# A nanobody against a YonK domain protein, mutation by mutation

The surface covered by this nanobody had two characters: a hydrophobic patch spread over strands and nearby loops, and an acidic region formed by a helix, a loop and the C-terminal tail. It belonged to a Bacillus phage SPbeta YonK domain-containing protein from Clostridium. All structures and binding outcomes here were predicted by computation, and none was measured.

Target sequence: MFNNLAIVTGVISERELKVLRIYSGKEVIVQASKDYVSSIKAELNDEDGETVIVEYDLETKVVNENITE

Starting nanobody: EVQLVESGGGVVQPGGSLRLSCAASGFALSDALMYWYRQAAGIERELIASISRRGRTRYVDSVKGRFTISRDNSENTMYLQMNSLRAEDTGLYYCAATWIEKSGGGYTFSYYWGQGTLVTVSS

Folding the sequences together gives this model.
Amino acid sequence: MFNNLAIVTGVISERELKVLRIYSGKEVIVQASKDYVSSIKAELNDEDGETVIVEYDLETKVVNENITE
Amino acid sequence: EVQLVESGGGVVQPGGSLRLSCAASGFALSDALMYWYRQAAGIERELIASISRRGRTRYVDSVKGRFTISRDNSENTMYLQMNSLRAEDTGLYYCAATWIEKSGGGYTFSYYWGQGTLVTVSS
């Protein structure tokens, strides 16, 4: 199931992303490390725009950073 | 009708290699973010690799340097090249796809899974 997947719609702060939950379409603020948020910010600002999807823990609202380049 | 069909699983000895394929129909791979998940017996499905629409790849540490995700948009097929296989790599391997469609002033999320292909690494 894709319950933990969401589309990043914005950067809220150094350690916070706004995401759109795939099933519900509701926006949630999720937590991530400073370095991770910076890398996501760079992807969002790419010239052609790229949909960025993250996985996060539904209870803790913490992004799964274990999958990296 | 959207379908994802995995193939290429099998039995292999430790240190061996396998190449998994994920053939997609009903949508263009170029429109989607694509994933590989694996599921060992008694464990929840884990995300192990992803490839973005622009080809940016990501891996979990346990497979980094051994597995390579790729895709061929002209064949509408994603691949997972698995080298230096270990017993702990044994499991069902699933491909998955996600994309967004803008329609009628809103967003529709699409997501699909394949049925999985079994990889067994044993001596």
């Amino acid at each position: 199931m894709f319950n933990n997947l969401a589309i990043v719609t914005g950067v809220i702060s150094e350690r916070e992303l706004k995401v759109l939950r795939i099933y519900s379409g509701k926006e949630v603020i999720v937590q991530a490390s400073k370095d991770y948020v910076s890398s996501i910010k760079a992807e969002l600002n790419d010239e052609d725009g790229e949909t960025v999807i993250v996985e996060y823990d539904l209870e803790t609202k913490v992004v799964n950073e274990n999958i990296t380049e | 009708e959207v379908q994802l069909v995995e193939s290429g699983g099998g039995v292999v000895q430790p240190g061996g290699s396998l190449r998994l394929s994920c053939a997609a129909s009903g949508f263009a791979l170029s429109d989607a973010l694509m994933y590989w998940y694996r599921q060992a017996a008694g464990i929840e499905r884990e995300l192990i690799a992803s490839i973005s629409r622009r080809g940016r790849t990501r891996y979990v540490d346990s497979v980094k340097g051994r597995f390579t995700i790729s895709r061929d948009n002209s064949e509408n097929t994603m691949y997972l090249q698995m080298n230096s296989l270990r017993a702990e790599d044994t499991g069902l391997y699933y491909c998955a796809a996600t994309w967004i469609e803008k329609s009628g002033g809103g967003y529709t999320f699409s997501y699909y899974w394949g049925q999985g292909t079994l990889v067994t690494v044993s001596s």

Numbering is sequential along each chain, without an antibody scheme. In the starting model, the binder's CDR3 lay over target F2, I7, L20 and I22, while CDR1 touched I53. The arginine-rich CDR2 faced target E43, D48, E50 and E69, and framework residues met both ends of the target chain.

## Step 1: F109W

Binder F109, which rested against target I7 and I22 from CDR3, became tryptophan. The variant ranked worse than the starting design. No reliable pose emerged, so the contacts offered no explanation.

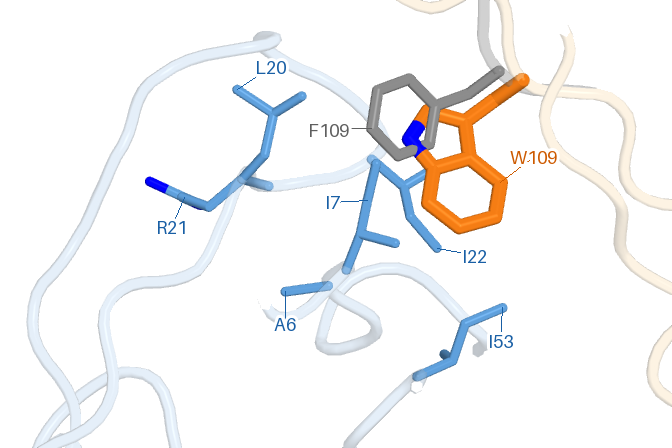
F109W near target I7, L20, I22 and I53, with the old side chain in gray, the new one in orange and target residues in blue. Throughout, dashed lines are the polar contacts of just the one model drawn; only those that persist from model to model count as bonds in the text.

## Step 2: Y35Q, R56K, R58F and F109E

Binder Y35 had grazed target I53, R56 had paired with E43 and E69, R58 had bridged to E43 while lying along the tail, and F109 had covered I7 and I22. Predicted binding was weaker with all four replaced. The binder could not be placed confidently. A carboxylate facing two isoleucines was a plausible liability, though it was never tested alone.

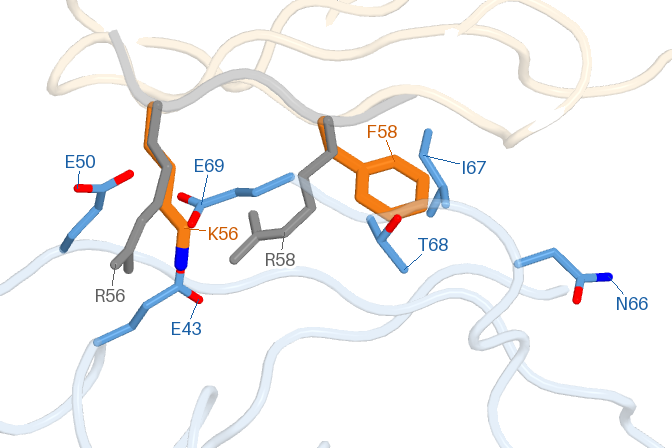
R58F and R56K laid onto the earlier pose, near target E43, I67 and E69.

## Step 3: R56H, R58G, Y59V and A96W

This step replaced both binder arginines that paired with target E43, along with Y59, whose backbone bonded to target T68, and A96, which sat against target F2. The calculation disfavored the combination. It gave no dependable pose, and either lost charge or crowding near F2 could have contributed.

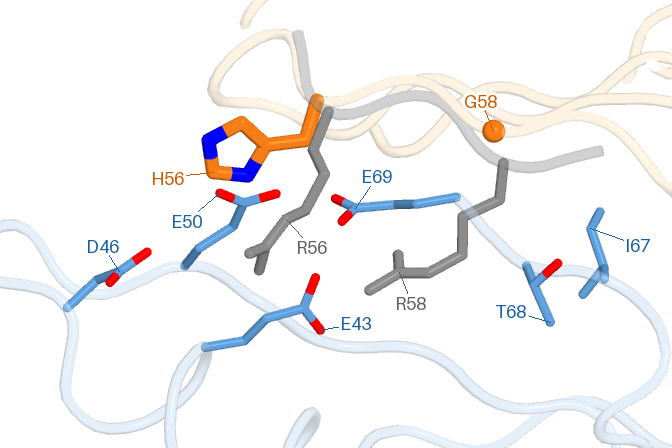
R58G and R56H superimposed on the earlier pose, with target E43, E50 and E69.

## Step 4: R53Y, R54N, R56Y and R58Y

Four CDR2 arginines became neutral residues. R53 had bonded to the backbone of target G49, R54 had formed salt bridges with D48 and E50, and R56 and R58 had shared E43. The change was expected to reduce affinity, and the starting design stayed. The pose was uncertain, probably because the loop no longer complemented the acidic surface.

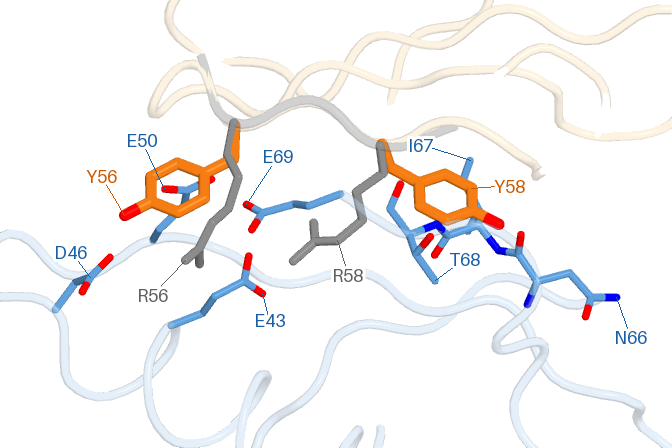
R58Y and R56Y overlaid on the earlier pose, beside target E43, T68 and E69.

## Step 5: R58K

Binder R58, which paired with target E43 and lay along I67, T68 and E69, became lysine. This ranked better and became the best design so far. Lysine kept the tail contacts, though without the salt bridge in this model. Binder R54 gained packing against target D48 and a backbone hydrogen bond to E50, while binder R53 lost its bond to G49 and I100 left T51. The benefit may have come from a resettling of the loop that preserved its charge.

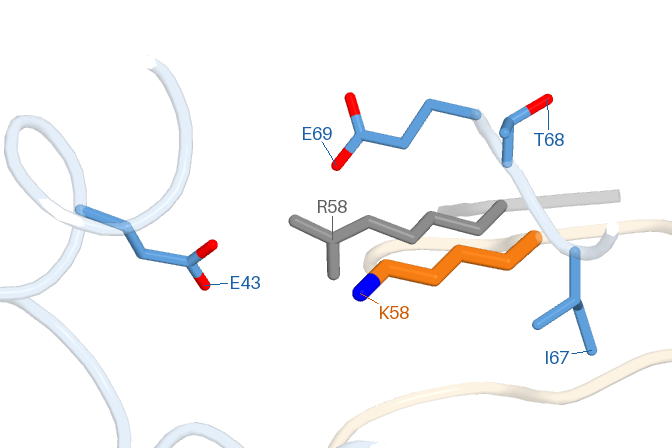
R58K alongside target E43, I67, T68 and E69.

## Step 6: Y107V

Valine replaced the binder's Y107, a CDR3 residue that leaned on target I7 and L20. Predicted binding was far weaker than for the R58K design. There was no trustworthy pose to inspect, but valine was probably too short to cover those residues.

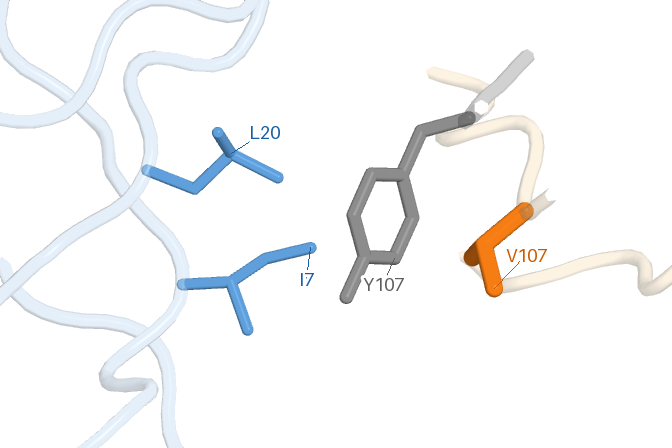
Y107V with target I7 and L20.

## Step 7: F109W

Tryptophan was tried at binder position 109 with K58 now present, where phenylalanine still touched target I7 and I22. The variant was far inferior by the score. Its placement was unresolved, suggesting that this version of the interface did not readily accommodate the larger ring.

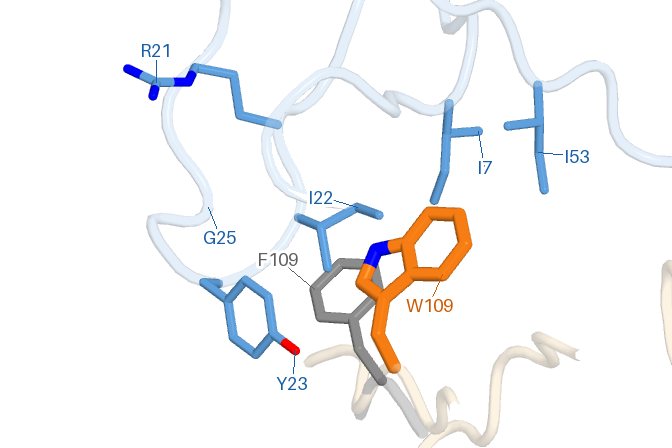
F109W among target I7, I22, Y23 and I53.

## Step 8: S50P, T57E, A97K and Y111A

Three of these binder residues made only glancing contact: S50 with target I67, T57 with T68 and E69, and A97 with F2. The fourth, Y111, packed against target F2 and Y23. Together the mutations ranked far worse. No convincing complex was found. Lost aromatic packing, a backbone strained by proline and extra negative charge near the tail were all possible causes.

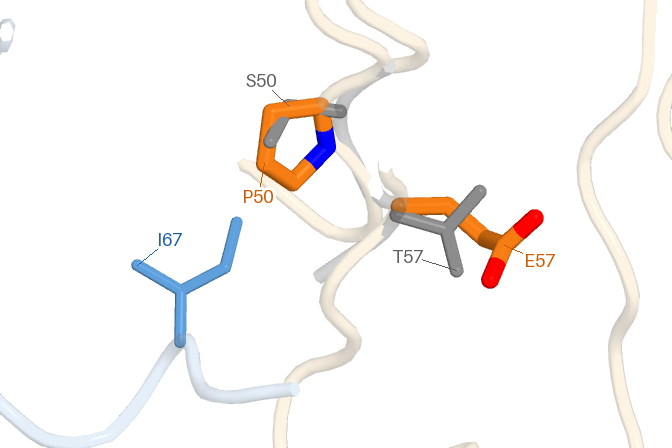
S50P and T57E laid onto the earlier pose, near target I67.

## Step 9: R56D

Aspartate took the place of binder R56, the salt-bridge partner of target E43 and E69. The calculation strongly disfavored it. Although no pose was reliable, the likely reason was simple: attraction to two glutamates had become repulsion.

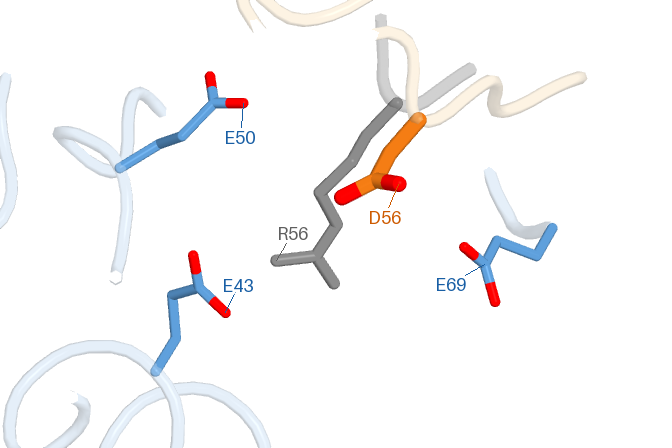
R56D with target E43, E50 and E69.

## Step 10: R53K

Binder R53, which now made a backbone hydrogen bond with target E50 and a further hydrogen bond to T51, became lysine. The ranking was about the same, and the mutation was not kept. The bond to T51 went, the backbone bond survived, and binder Y37 picked up target F2. The arginine side chain apparently contributed little.

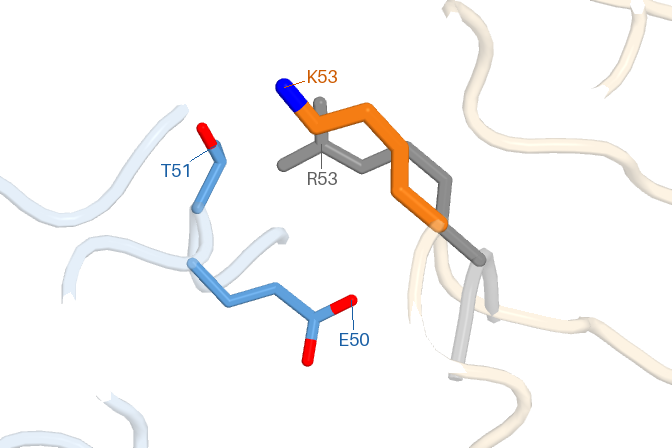
R53K next to target E50 and T51.

## Step 11: T57Y

The binder's T57, which only brushed target T68 and E69, was enlarged to tyrosine. Predicted binding was essentially unchanged, so threonine stayed. The ring made the same marginal contacts, consistent with a side chain directed away from the interface.

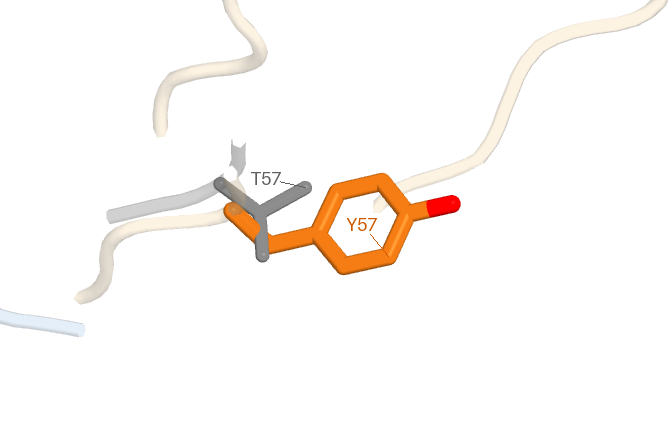
T57Y, with no target residue close enough to be drawn.

## Step 12: R54A, Y59N, Y107R and Y112E

In CDR2, R54 had engaged target D48 and E50, and Y59 the backbone of T68. In CDR3, Y107 had covered target I7 and L20, and Y112 had skimmed F2. Replacing all four was expected to reduce affinity sharply. The pose was indeterminate. Losing Y107 may have sufficed, given step 6, but the effects could not be separated.

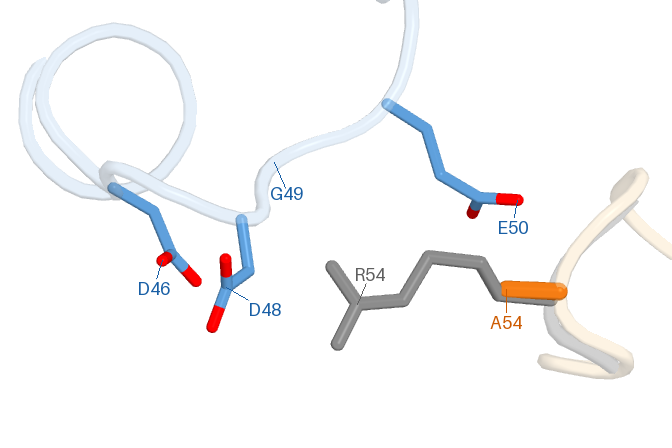
R54A superimposed on the earlier pose, near target D48, G49 and E50.

## Step 13: S52I

Binder S52, hydrogen-bonded to target E50, became isoleucine. This ranked far worse than the R58K design. The model settled on no clear pose, plausibly because a bulkier hydrocarbon had replaced a hydroxyl beside the carboxylate.

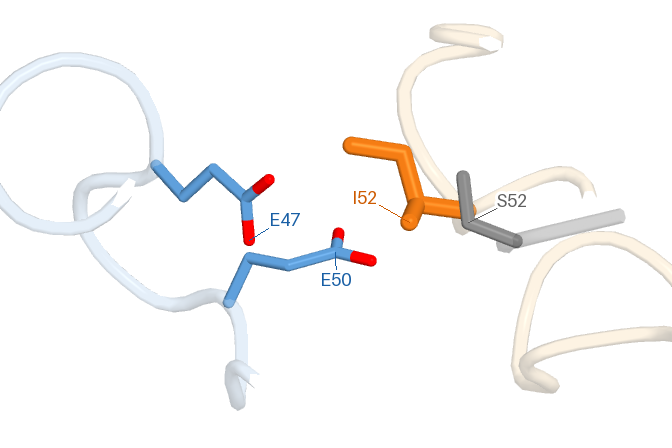
S52I near target E47 and E50.

## Step 14: L33Y

In CDR1, tyrosine replaced L33, which rested on target I53. The mutation was expected to enhance affinity, and it joined R58K in the best design so far. Y33 kept the I53 contact, extended over target T51 and hydrogen-bonded to that residue's backbone. It probably suited this boundary because the ring could cover hydrophobic surface while the hydroxyl reached a polar partner.

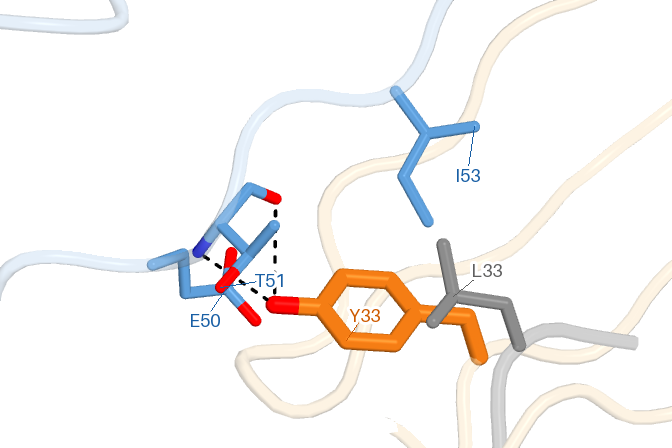
L33Y with target E50, T51 and I53.

## Step 15: Y59P

Binder Y59, joined to target T68 by a hydrogen bond between their backbones, became proline. Predicted binding was much weaker. No secure pose remained. Proline lacks an amide hydrogen and restricts the main chain, and either property could have disrupted pairing with the tail.

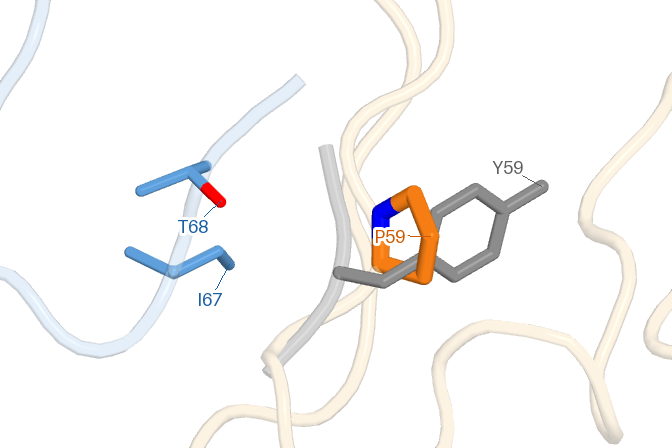
Y59P overlaid on the earlier pose, beside target I67 and T68.

## Step 16: K58T

Threonine replaced binder K58, which in the current model lay along target I67, T68 and E69 and also reached E43 in a salt bridge. By the score, the result was far inferior. The complex was poorly defined; presumably a short, neutral side chain supplied neither the reach nor the charge of lysine or arginine.

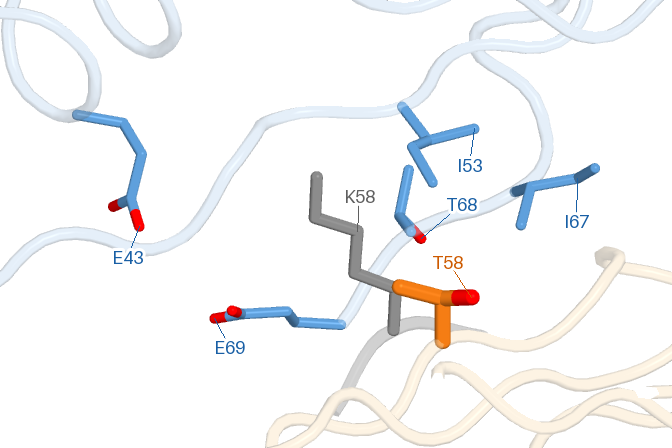
K58T among target E43, I67, T68 and E69.

## Step 17: F109W

With Y33 and K58 both in place, binder F109, still against target I7 and I22, again became tryptophan. It ranked about level with the best design so far and was not carried forward. The indole touched target L20, I22 and G25, and W109 hydrogen-bonded to the I22 backbone, but the I7 contact was gone. Binder Y35 gained target L5 while binder V60 lost N66, so gains and losses may have cancelled.

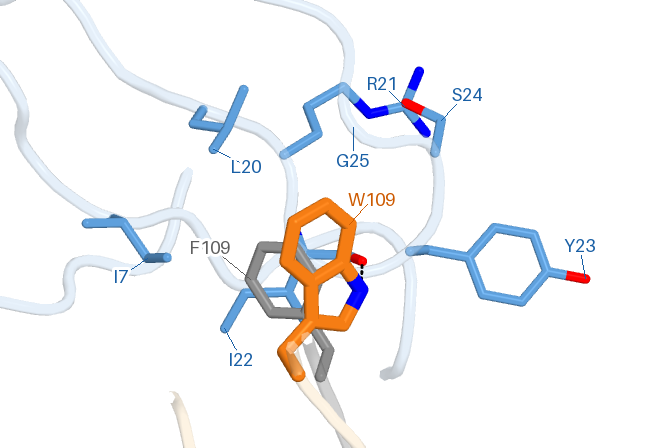
F109W near target I7, L20, I22 and G25.

## Step 18: A28S, S52T, R53P and F109W

Binder A28 had no consistent target contact, S52 hydrogen-bonded to target E50, R53 made a backbone bond with E50, and F109 lay on I7 and I22. The combination ranked far better, and all four mutations were kept.

T52 retained the hydrogen bond and added packing on target E50, suggesting that isoleucine's problem had been its missing hydroxyl or greater size. P53 only grazed E50, and S28 still had no steady contact. W109 now spanned target I7, I22, T51 and I53, and binder Y35 met L5. Binder R56 lost packing on E69, K64 a bond to the T68 backbone, and I100 its contact with I7. A reshaped CDR2 may have helped tryptophan seat differently, but no single mutation could be credited.

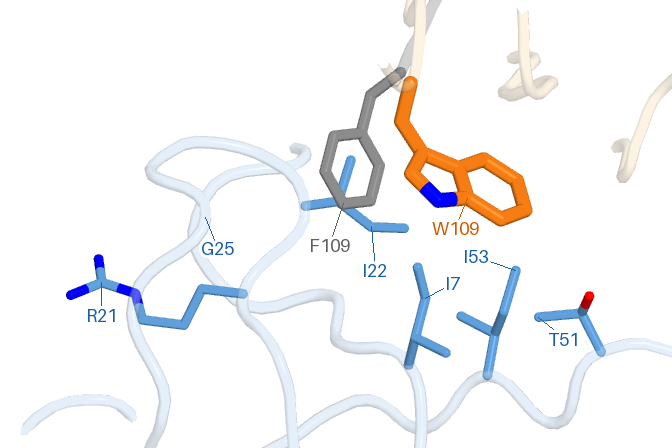
F109W with target I7, I22, T51 and I53.

## The resulting design

The best design overall carried A28S, L33Y, S52T, R53P, R58K and F109W. Its predicted binding was far stronger than that of the starting nanobody, and its interface was modelled with confidence.

Final sequence: EVQLVESGGGVVQPGGSLRLSCAASGFSLSDAYMYWYRQAAGIERELIASITPRGRTKYVDSVKGRFTISRDNSENTMYLQMNSLRAEDTGLYYCAATWIEKSGGGYTWSYYWGQGTLVTVSS

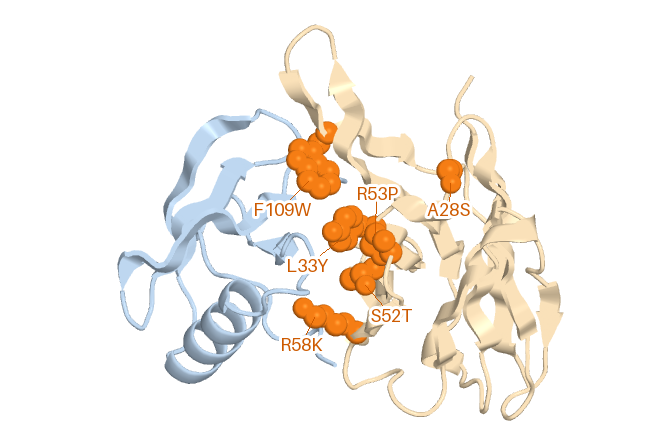
The whole final complex, with the target in pale blue, the binder in pale orange and side chains that differ from the start as orange spheres.

## What this target wants from a binder

On the hydrophobic patch, the predictions favored aromatic side chains. Binder Y33 covered target T51 and I53 and bonded to the backbone, while Y111 and W113 gathered around target F2 with the small A96. Tryptophan at binder position 109 depended on context: alone it was disfavored or neutral, and it was favored only in combination. Tyrosine was much preferred to valine at 107, although it was not among the final contacts.

Against the acidic region, the predictions favored a positively charged CDR2, retaining R54 by target D48 and E50, R56 by E69, and a long basic residue at 58, preferably lysine, along the tail. Binder position 52 suited a small hydroxyl side chain for target E50, and 59 a backbone able to pair with target T68. Positions 53 and 57 were more tolerant. The changes to avoid, by these calculations, were an acid at 56, a bulky hydrophobe at 52, proline at 59, short side chains at 58 or 107, and wholesale removal of the positive charge on CDR2.